Nanobody design against a DUF2004 domain-containing protein

The target was a DUF2004 domain-containing protein from unclassified Bacteroidota, possibly a single domain of it: MEIKVKNGIDNLLFGASRELVEKTLGKFDKEYFDDDGNILYQYNKLKLTLTFYKDEGFKLAYIQCSSNEITLFGEKIIGKDLEGVFKLLEEKEISDFEYEDYDSFETYTNEDNWLVLNIEYGEVNEIEIGVIINDDDEYEWKV

The starting nanobody, numbered sequentially along its chain, was: EVQLVESGGGVVQPGGSLRLSCVASRIIKGLEIVAWYRQTPGNQRDWLATIAPPSYKFYADSVKGRFTVSRDNAKNTVYLQMNSLRPEDTALYYCRDYSRGYWGQGTLVTVSS

This is the structural model for those sequences.
Amino acid sequence: MEIKVKNGIDNLLFGASRELVEKTLGKFDKEYFDDDGNILYQYNKLKLTLTFYKDEGFKLAYIQCSSNEITLFGEKIIGKDLEGVFKLLEEKEISDFEYEDYDSFETYTNEDNWLVLNIEYGEVNEIEIGVIINDDDEYEWKV
Amino acid sequence: EVQLVESGGGVVQPGGSLRLSCVASRIIKGLEIVAWYRQTPGNQRDWLATIAPPSYKFYADSVKGRFTVSRDNAKNTVYLQMNSLRPEDTALYYCRDYSRGYWGQGTLVTVSS
Repeated sequence: MEIKVKNGIDNLLFGASRELVEKTLGKFDKEYFDDDGNILYQYNKLKLTLTFYKDEGFKLAYIQCSSNEITLFGEKIIGKDLEGVFKLLEEKEISDFEYEDYDSFETYTNEDNWLVLNIEYGEVNEIEIGVIINDDDEYEWKV
Repeated sequence: EVQLVESGGGVVQPGGSLRLSCVASRIIKGLEIVAWYRQTPGNQRDWLATIAPPSYKFYADSVKGRFTVSRDNAKNTVYLQMNSLRPEDTALYYCRDYSRGYWGQGTLVTVSS
């Protein structure tokens, strides 16, 4: 399973319908709504959560994964130390992360690519990507 | 240019409630990461709460259980609901759009009997 920054995960692209996701990944283990009315699908074995934005017709817009088999630029990053992951990302010209400390875990967010690294005990434990917003304030759907 | 505007501040008694609003000057998609801060004279700005994509909400321990952050995307507005207010909550309250680097001008909350 490969995270594709700005695009999606494997062949599932931002903008995909819930029906296409279910056809591709099978039935979700859990479906629920967040406070904004978005739909979330949880795939427990894949350690994958997919968010479909209500205000955009429930298009796939956000992807969260904590599987130790996930790759980013061909490299497994879950469980790796943050410094090693930053070196990889810098080689791909991804830098300028914004830091946030939530006491028990930390995040680093690259806003240009909407790439979020969730950190516990100095190691990446989850990666998140979201559909980006262009200079015209519109989502850049890939489907 | 887009600017943030805080509103909803005022004078309340201890135990009271207020709802603050943080609105962008024009409708834009993705006020994506918005945080609330407060500041008292002579002190640094204290982080209170953050709302982030897809719908995460994080709170400082000092306000957890009393304050709730929320958003209304149709109105391009982020709210801070403040309940069980204490005199220690008296401060100038700011919102910041982390994704686009915008700050508001602040709204004053005074909690006194």

All structures and effects on binding described here were predicted by computer, not measured.

The first candidate changed the binder's Tyr98 to Lys in CDR3, and the calculation favored it. The tyrosine had only grazed the target's Glu98 and Glu111, whereas the lysine lay against target Glu100 and formed a salt bridge with it. A positive charge probably suited this acidic patch better, even though binder Arg100 lost its salt bridge to target Asp137. This candidate became the template for further mutations.

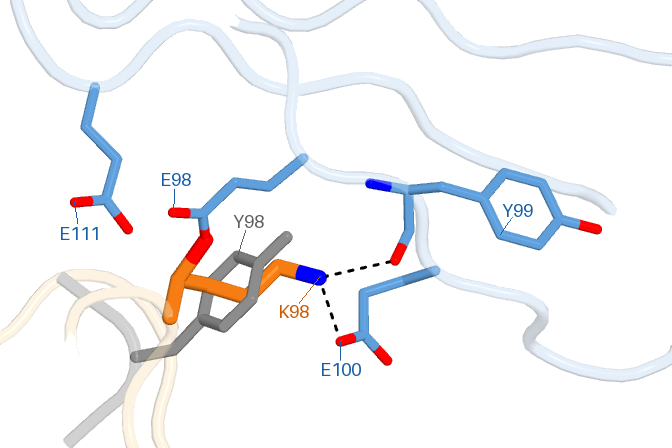
Tyr98 to Lys near target Glu98, Glu100 and Glu111, with the old side chain in gray, the new one in orange and target residues in blue. The close-ups each come from a single predicted structure, whose polar contacts are dashed; the text counts only contacts that most of the models share.

Pro54 to Met, in the binder's CDR2, was strongly disfavored. The proline had rested against the target's Thr51 and Tyr62, but with methionine the calculation could not place the nanobody reliably. A long, flexible side chain may be a poor substitute for a compact ring that also restrains the backbone. Pro54 stayed.

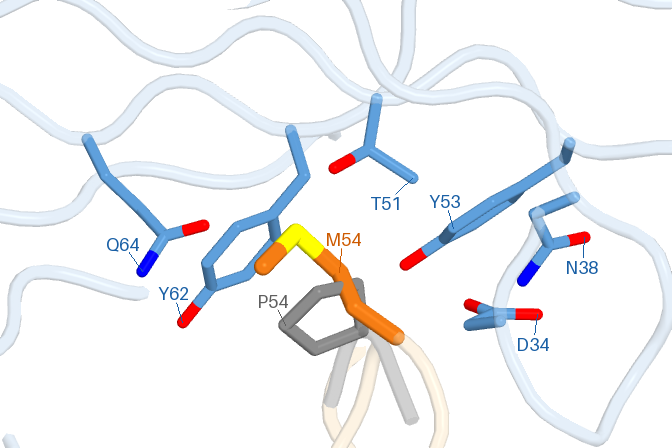
Pro54 to Met, overlaid on the template's pose, with target Asp34, Thr51, Tyr53 and Tyr62.

Changing the binder's neighboring Ser55 to Asp was also heavily disfavored. The serine had touched target Asp34 and hydrogen-bonded to target Asp36, while the mutant had no dependable binding mode. Repulsion from these acidic residues is a likely explanation, and the serine was kept.

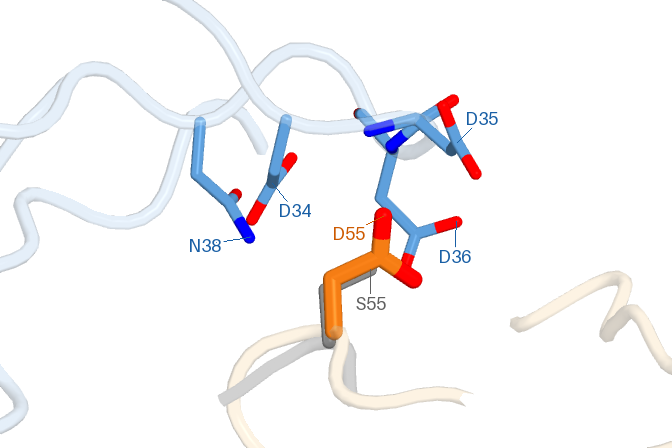
Ser55 to Asp, overlaid on the template's pose, with target Asp34, Asp35 and Asp36.

The calculation favored Ala52 to Arg, also in CDR2. The alanine had made no consistent contact, but the arginine reached the target's strands, hydrogen-bonding to Tyr62 and forming a salt bridge with Glu128. Its length and charge apparently put an idle position to use. Arg52 joined Lys98 in the template.

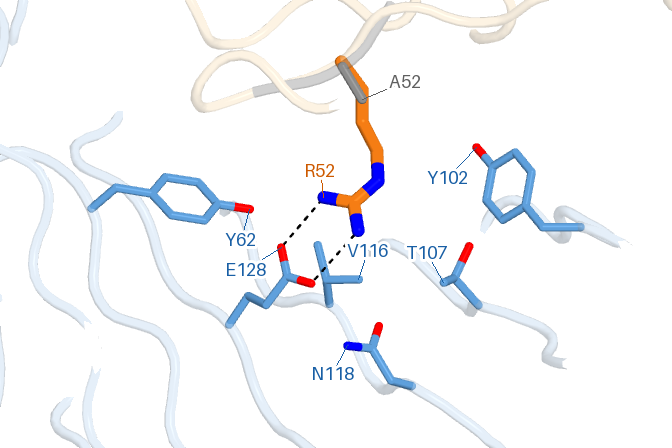
Ala52 to Arg, with target residues including Tyr62 and Glu128.

The next candidate, Pro54 to Gly, was disfavored. The proline's contacts with target Thr51 and Tyr62 gave way to a backbone hydrogen bond with target Asp34, and the nanobody settled into a different position. Binder Glu32 gained hydrogen bonds to target Tyr53 and Tyr139, but binder Lys29, Pro53 and Ser55 lost their links to target Ile133, Trp114 and Asp36, respectively. Removing the ring may have loosened the loop, and the mutation was dropped.

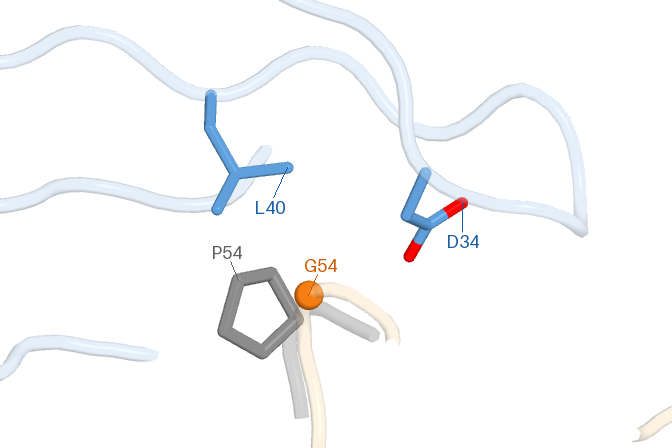
Pro54 to Gly, with the old binder overlaid on the new pose, near target Asp34 and Leu40.

Ser99 to Tyr, in CDR3, was neither favored nor disfavored. The serine's hydrogen bond to target Glu111 was replaced by broader contact with target Glu98, Thr109 and Glu111. The exchange seemed roughly even, and the template kept its serine.

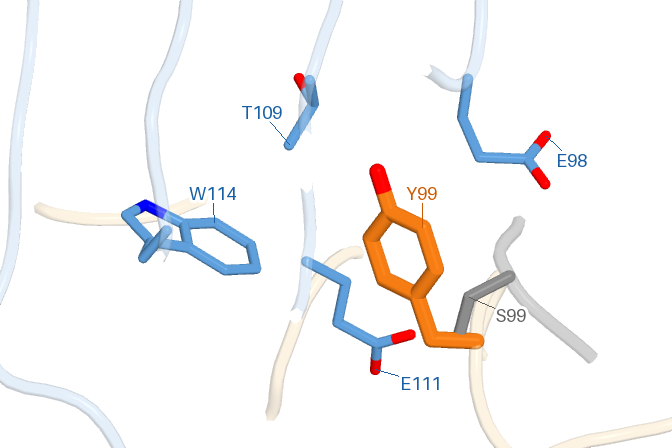
Ser99 to Tyr, with target Glu98, Thr109, Glu111 and Trp114.

In CDR1, Arg26 to Glu made little difference to the calculation. The arginine had formed a salt bridge with target Asp137, while the glutamate found no lasting partner. That a charge reversal was tolerated suggests the bridge contributed little. The mutation was not carried forward.

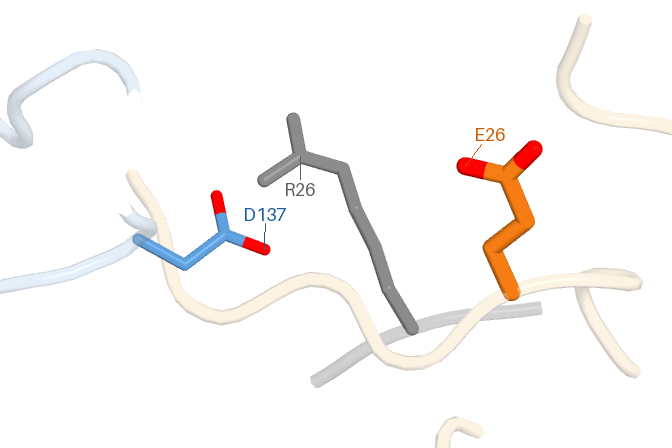
Arg26 to Glu, with target Asp137.

Replacing binder Pro54 with Thr was strongly disfavored. In place of the proline's fit against target Thr51 and Tyr62, the calculation gave no credible arrangement of the complex. With long, tiny and branched replacements all disfavored, the proline's particular shape and backbone restraint probably mattered more than size alone. The template was unchanged.

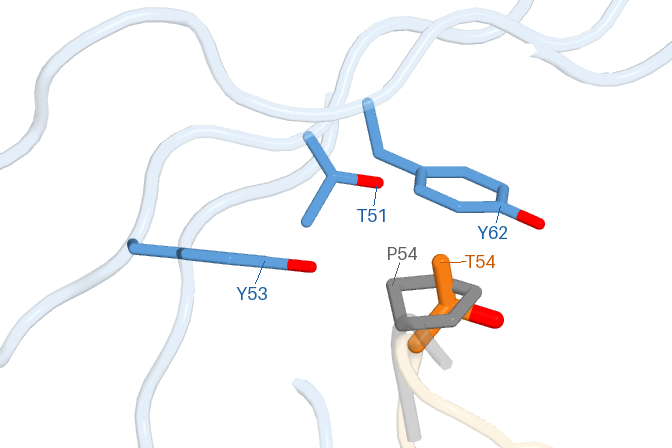
Pro54 to Thr, overlaid on the template's pose, with target Thr51, Tyr53 and Tyr62.

Leu31 to Asn, in CDR1, came out about level with the template. The leucine had nestled among the target's Trp114, Val131, Ile132 and Ile133. The asparagine hydrogen-bonded to the backbone of Val131 and touched Ile133 and Tyr139, while binder Arg26 gained a hydrogen bond to the backbone of target Asp135. These polar interactions may have offset the lost hydrophobic contact. Leu31 was retained.

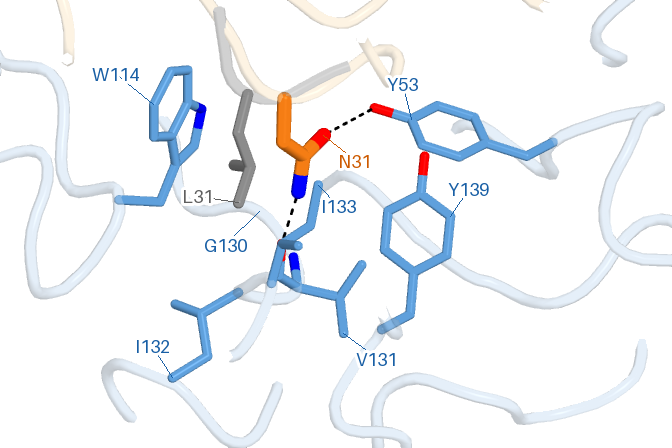
Leu31 to Asn, with target Trp114, Val131, Ile132, Ile133 and Tyr139.

The calculation was indifferent to Ser99 to Met. The methionine lay against target Glu98 and Glu111 without the serine's hydrogen bond. Elsewhere, binder Ile28 met target Asp137 and binder Lys29 left target Ile133. As with tyrosine, added bulk seemed only to make up for the lost bond, and the serine remained.

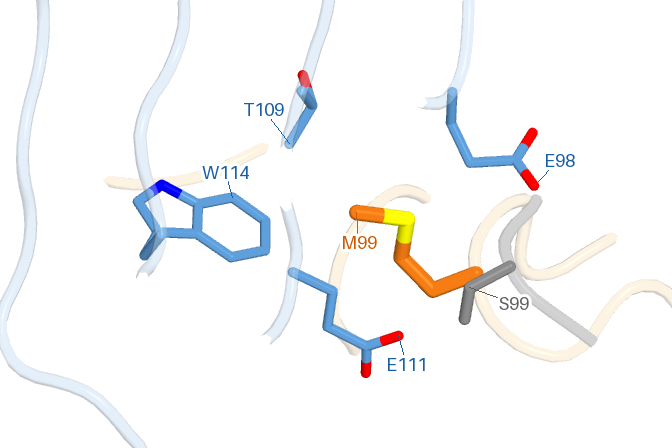
Ser99 to Met, with target Glu98, Thr109, Glu111 and Trp114.

Ile33 to Asp, in CDR1, was favored by the calculation. Both side chains touched target Trp114, and the aspartate also brought its negative charge near target Glu111, so the local contacts do not explain the result. The benefit may have arisen elsewhere: binder Arg96 formed a salt bridge with target Glu98, and binder Ile28 and Glu32 gained contact with target Asp137 and Tyr139, respectively, although binder Lys29 lost touch with target Ile133. Asp33 entered the template.

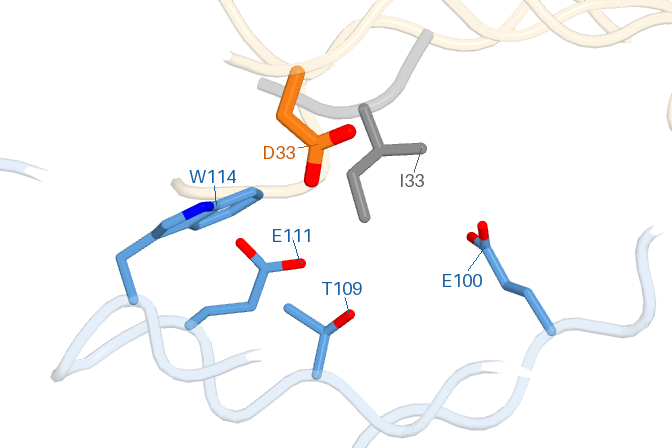
Ile33 to Asp, with target Glu100, Thr109, Glu111 and Trp114.

A candidate combining Ile28 to Arg and Glu32 to Leu, both in CDR1, was favored. The arginine lay against target Asp137, as the isoleucine had. The leucine kept the glutamate's contact with target Ile133 but not that with Tyr139. The pair made the binder more positive against an acidic target and set a hydrophobic side chain beside Ile133. Either effect could have helped, but neither mutation was tested alone. Both were carried forward.

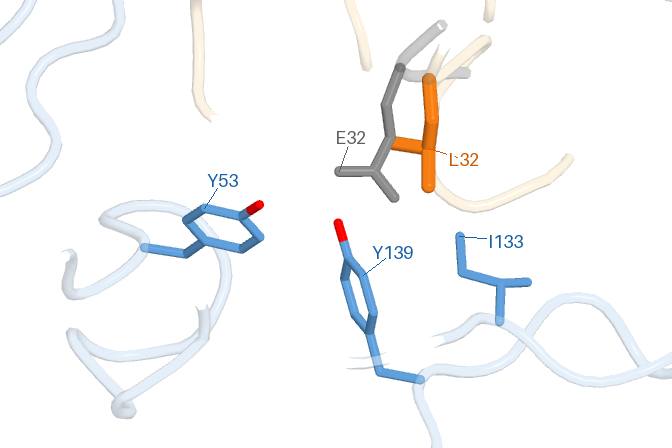
Glu32 to Leu, with target Tyr53, Ile133 and Tyr139.

Against this template, the calculation disfavored Ser99 to Arg. Instead of the serine's hydrogen bond to target Glu111, the arginine touched target Ile133 and hydrogen-bonded to its backbone. Tyrosine and methionine had given up the same bond without penalty on an earlier template, but both had stayed against Glu111, so leaving that residue may have been the cost. Ser99 was kept.

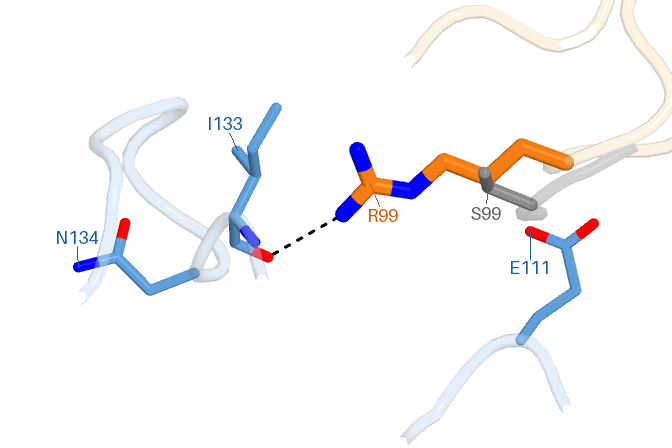
Ser99 to Arg, with target Glu111, Ile133 and Asn134.

Pro53 to Leu, in CDR2, was disfavored by a wide margin. The proline had sat against the target's Tyr62 and Trp114, whereas the leucine met target Tyr53 instead. The hydrogen bonds from binder Ser55 to target Asp36 and from binder Ser99 to target Glu111 also disappeared, suggesting that this proline helped seat more than its own loop. It stayed in the template.

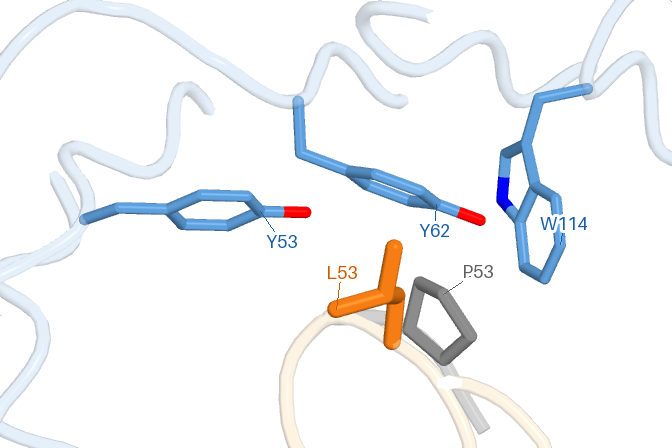
Pro53 to Leu, with target Tyr53, Tyr62 and Trp114.

Pro54 to Gly together with Ser55 to Gly was strongly disfavored. Gly54 only brushed the target surface around Thr51 and Tyr62, and Gly55 traded the serine's hydrogen bond to target Asp36 for a backbone bond to target Asp34. Binder Arg52 lost its hydrogen bond to target Tyr62. New backbone bonds from binder Arg28 and Lys29 to target Asp137, and fewer close pairs of negative charges, did not compensate. Adjacent glycines probably left CDR2 too flexible, and neither was adopted.

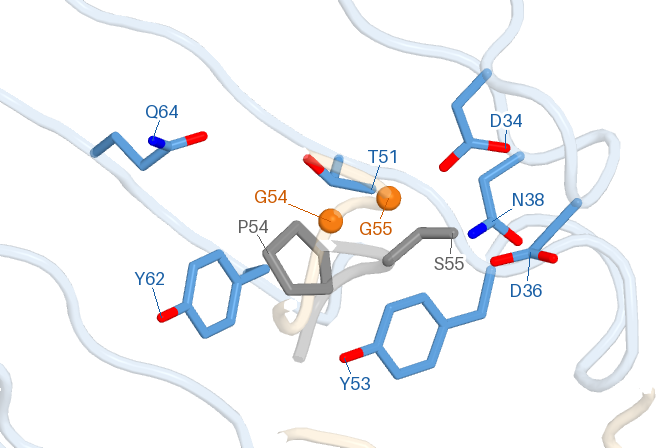
Pro54 to Gly and Ser55 to Gly, with target Asp34, Asp36, Thr51, Tyr53 and Tyr62.

The best design overall carried Ile28 to Arg, Glu32 to Leu, Ile33 to Asp, Ala52 to Arg and Tyr98 to Lys. The calculation strongly favored it over the starting nanobody, although its interface was predicted with only moderate confidence. Its sequence was: EVQLVESGGGVVQPGGSLRLSCVASRIRKGLLDVAWYRQTPGNQRDWLATIRPPSYKFYADSVKGRFTVSRDNAKNTVYLQMNSLRPEDTALYYCRDKSRGYWGQGTLVTVSS

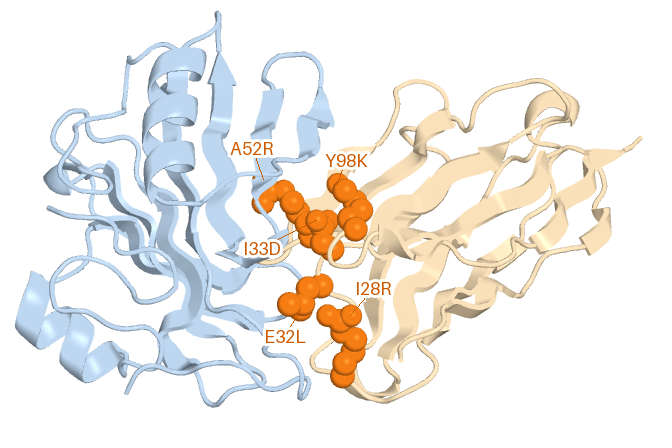
The whole final complex, with the target in pale blue, the binder in pale orange and the side chains that differ from the start as orange spheres.

The predictions favored a binder with a firmly shaped CDR2: prolines at 53 and 54 against the target's Tyr62, Trp114 and Thr51, and a small, neutral hydrogen-bonding residue such as Ser55 beside target Asp36. They also favored long, positive side chains that reached acidic partners, as binder Arg52 did with target Glu128 and binder Lys98 with target Glu100. Binder Trp47 and Phe58 supplied aromatic contact with target Tyr102, though neither was varied. In CDR1, Asp33 was favored for unclear reasons, and Arg28 and Leu32 were supported only as a pair. Binder positions 26 and 31 tolerated the changes tried, and 99 accepted uncharged side chains that stayed against target Glu111. The predictions argued against replacing either proline, putting an acid at 55, making the CDR2 tip flexible with glycines, or adding an arginine at 99 merely because the target is acidic.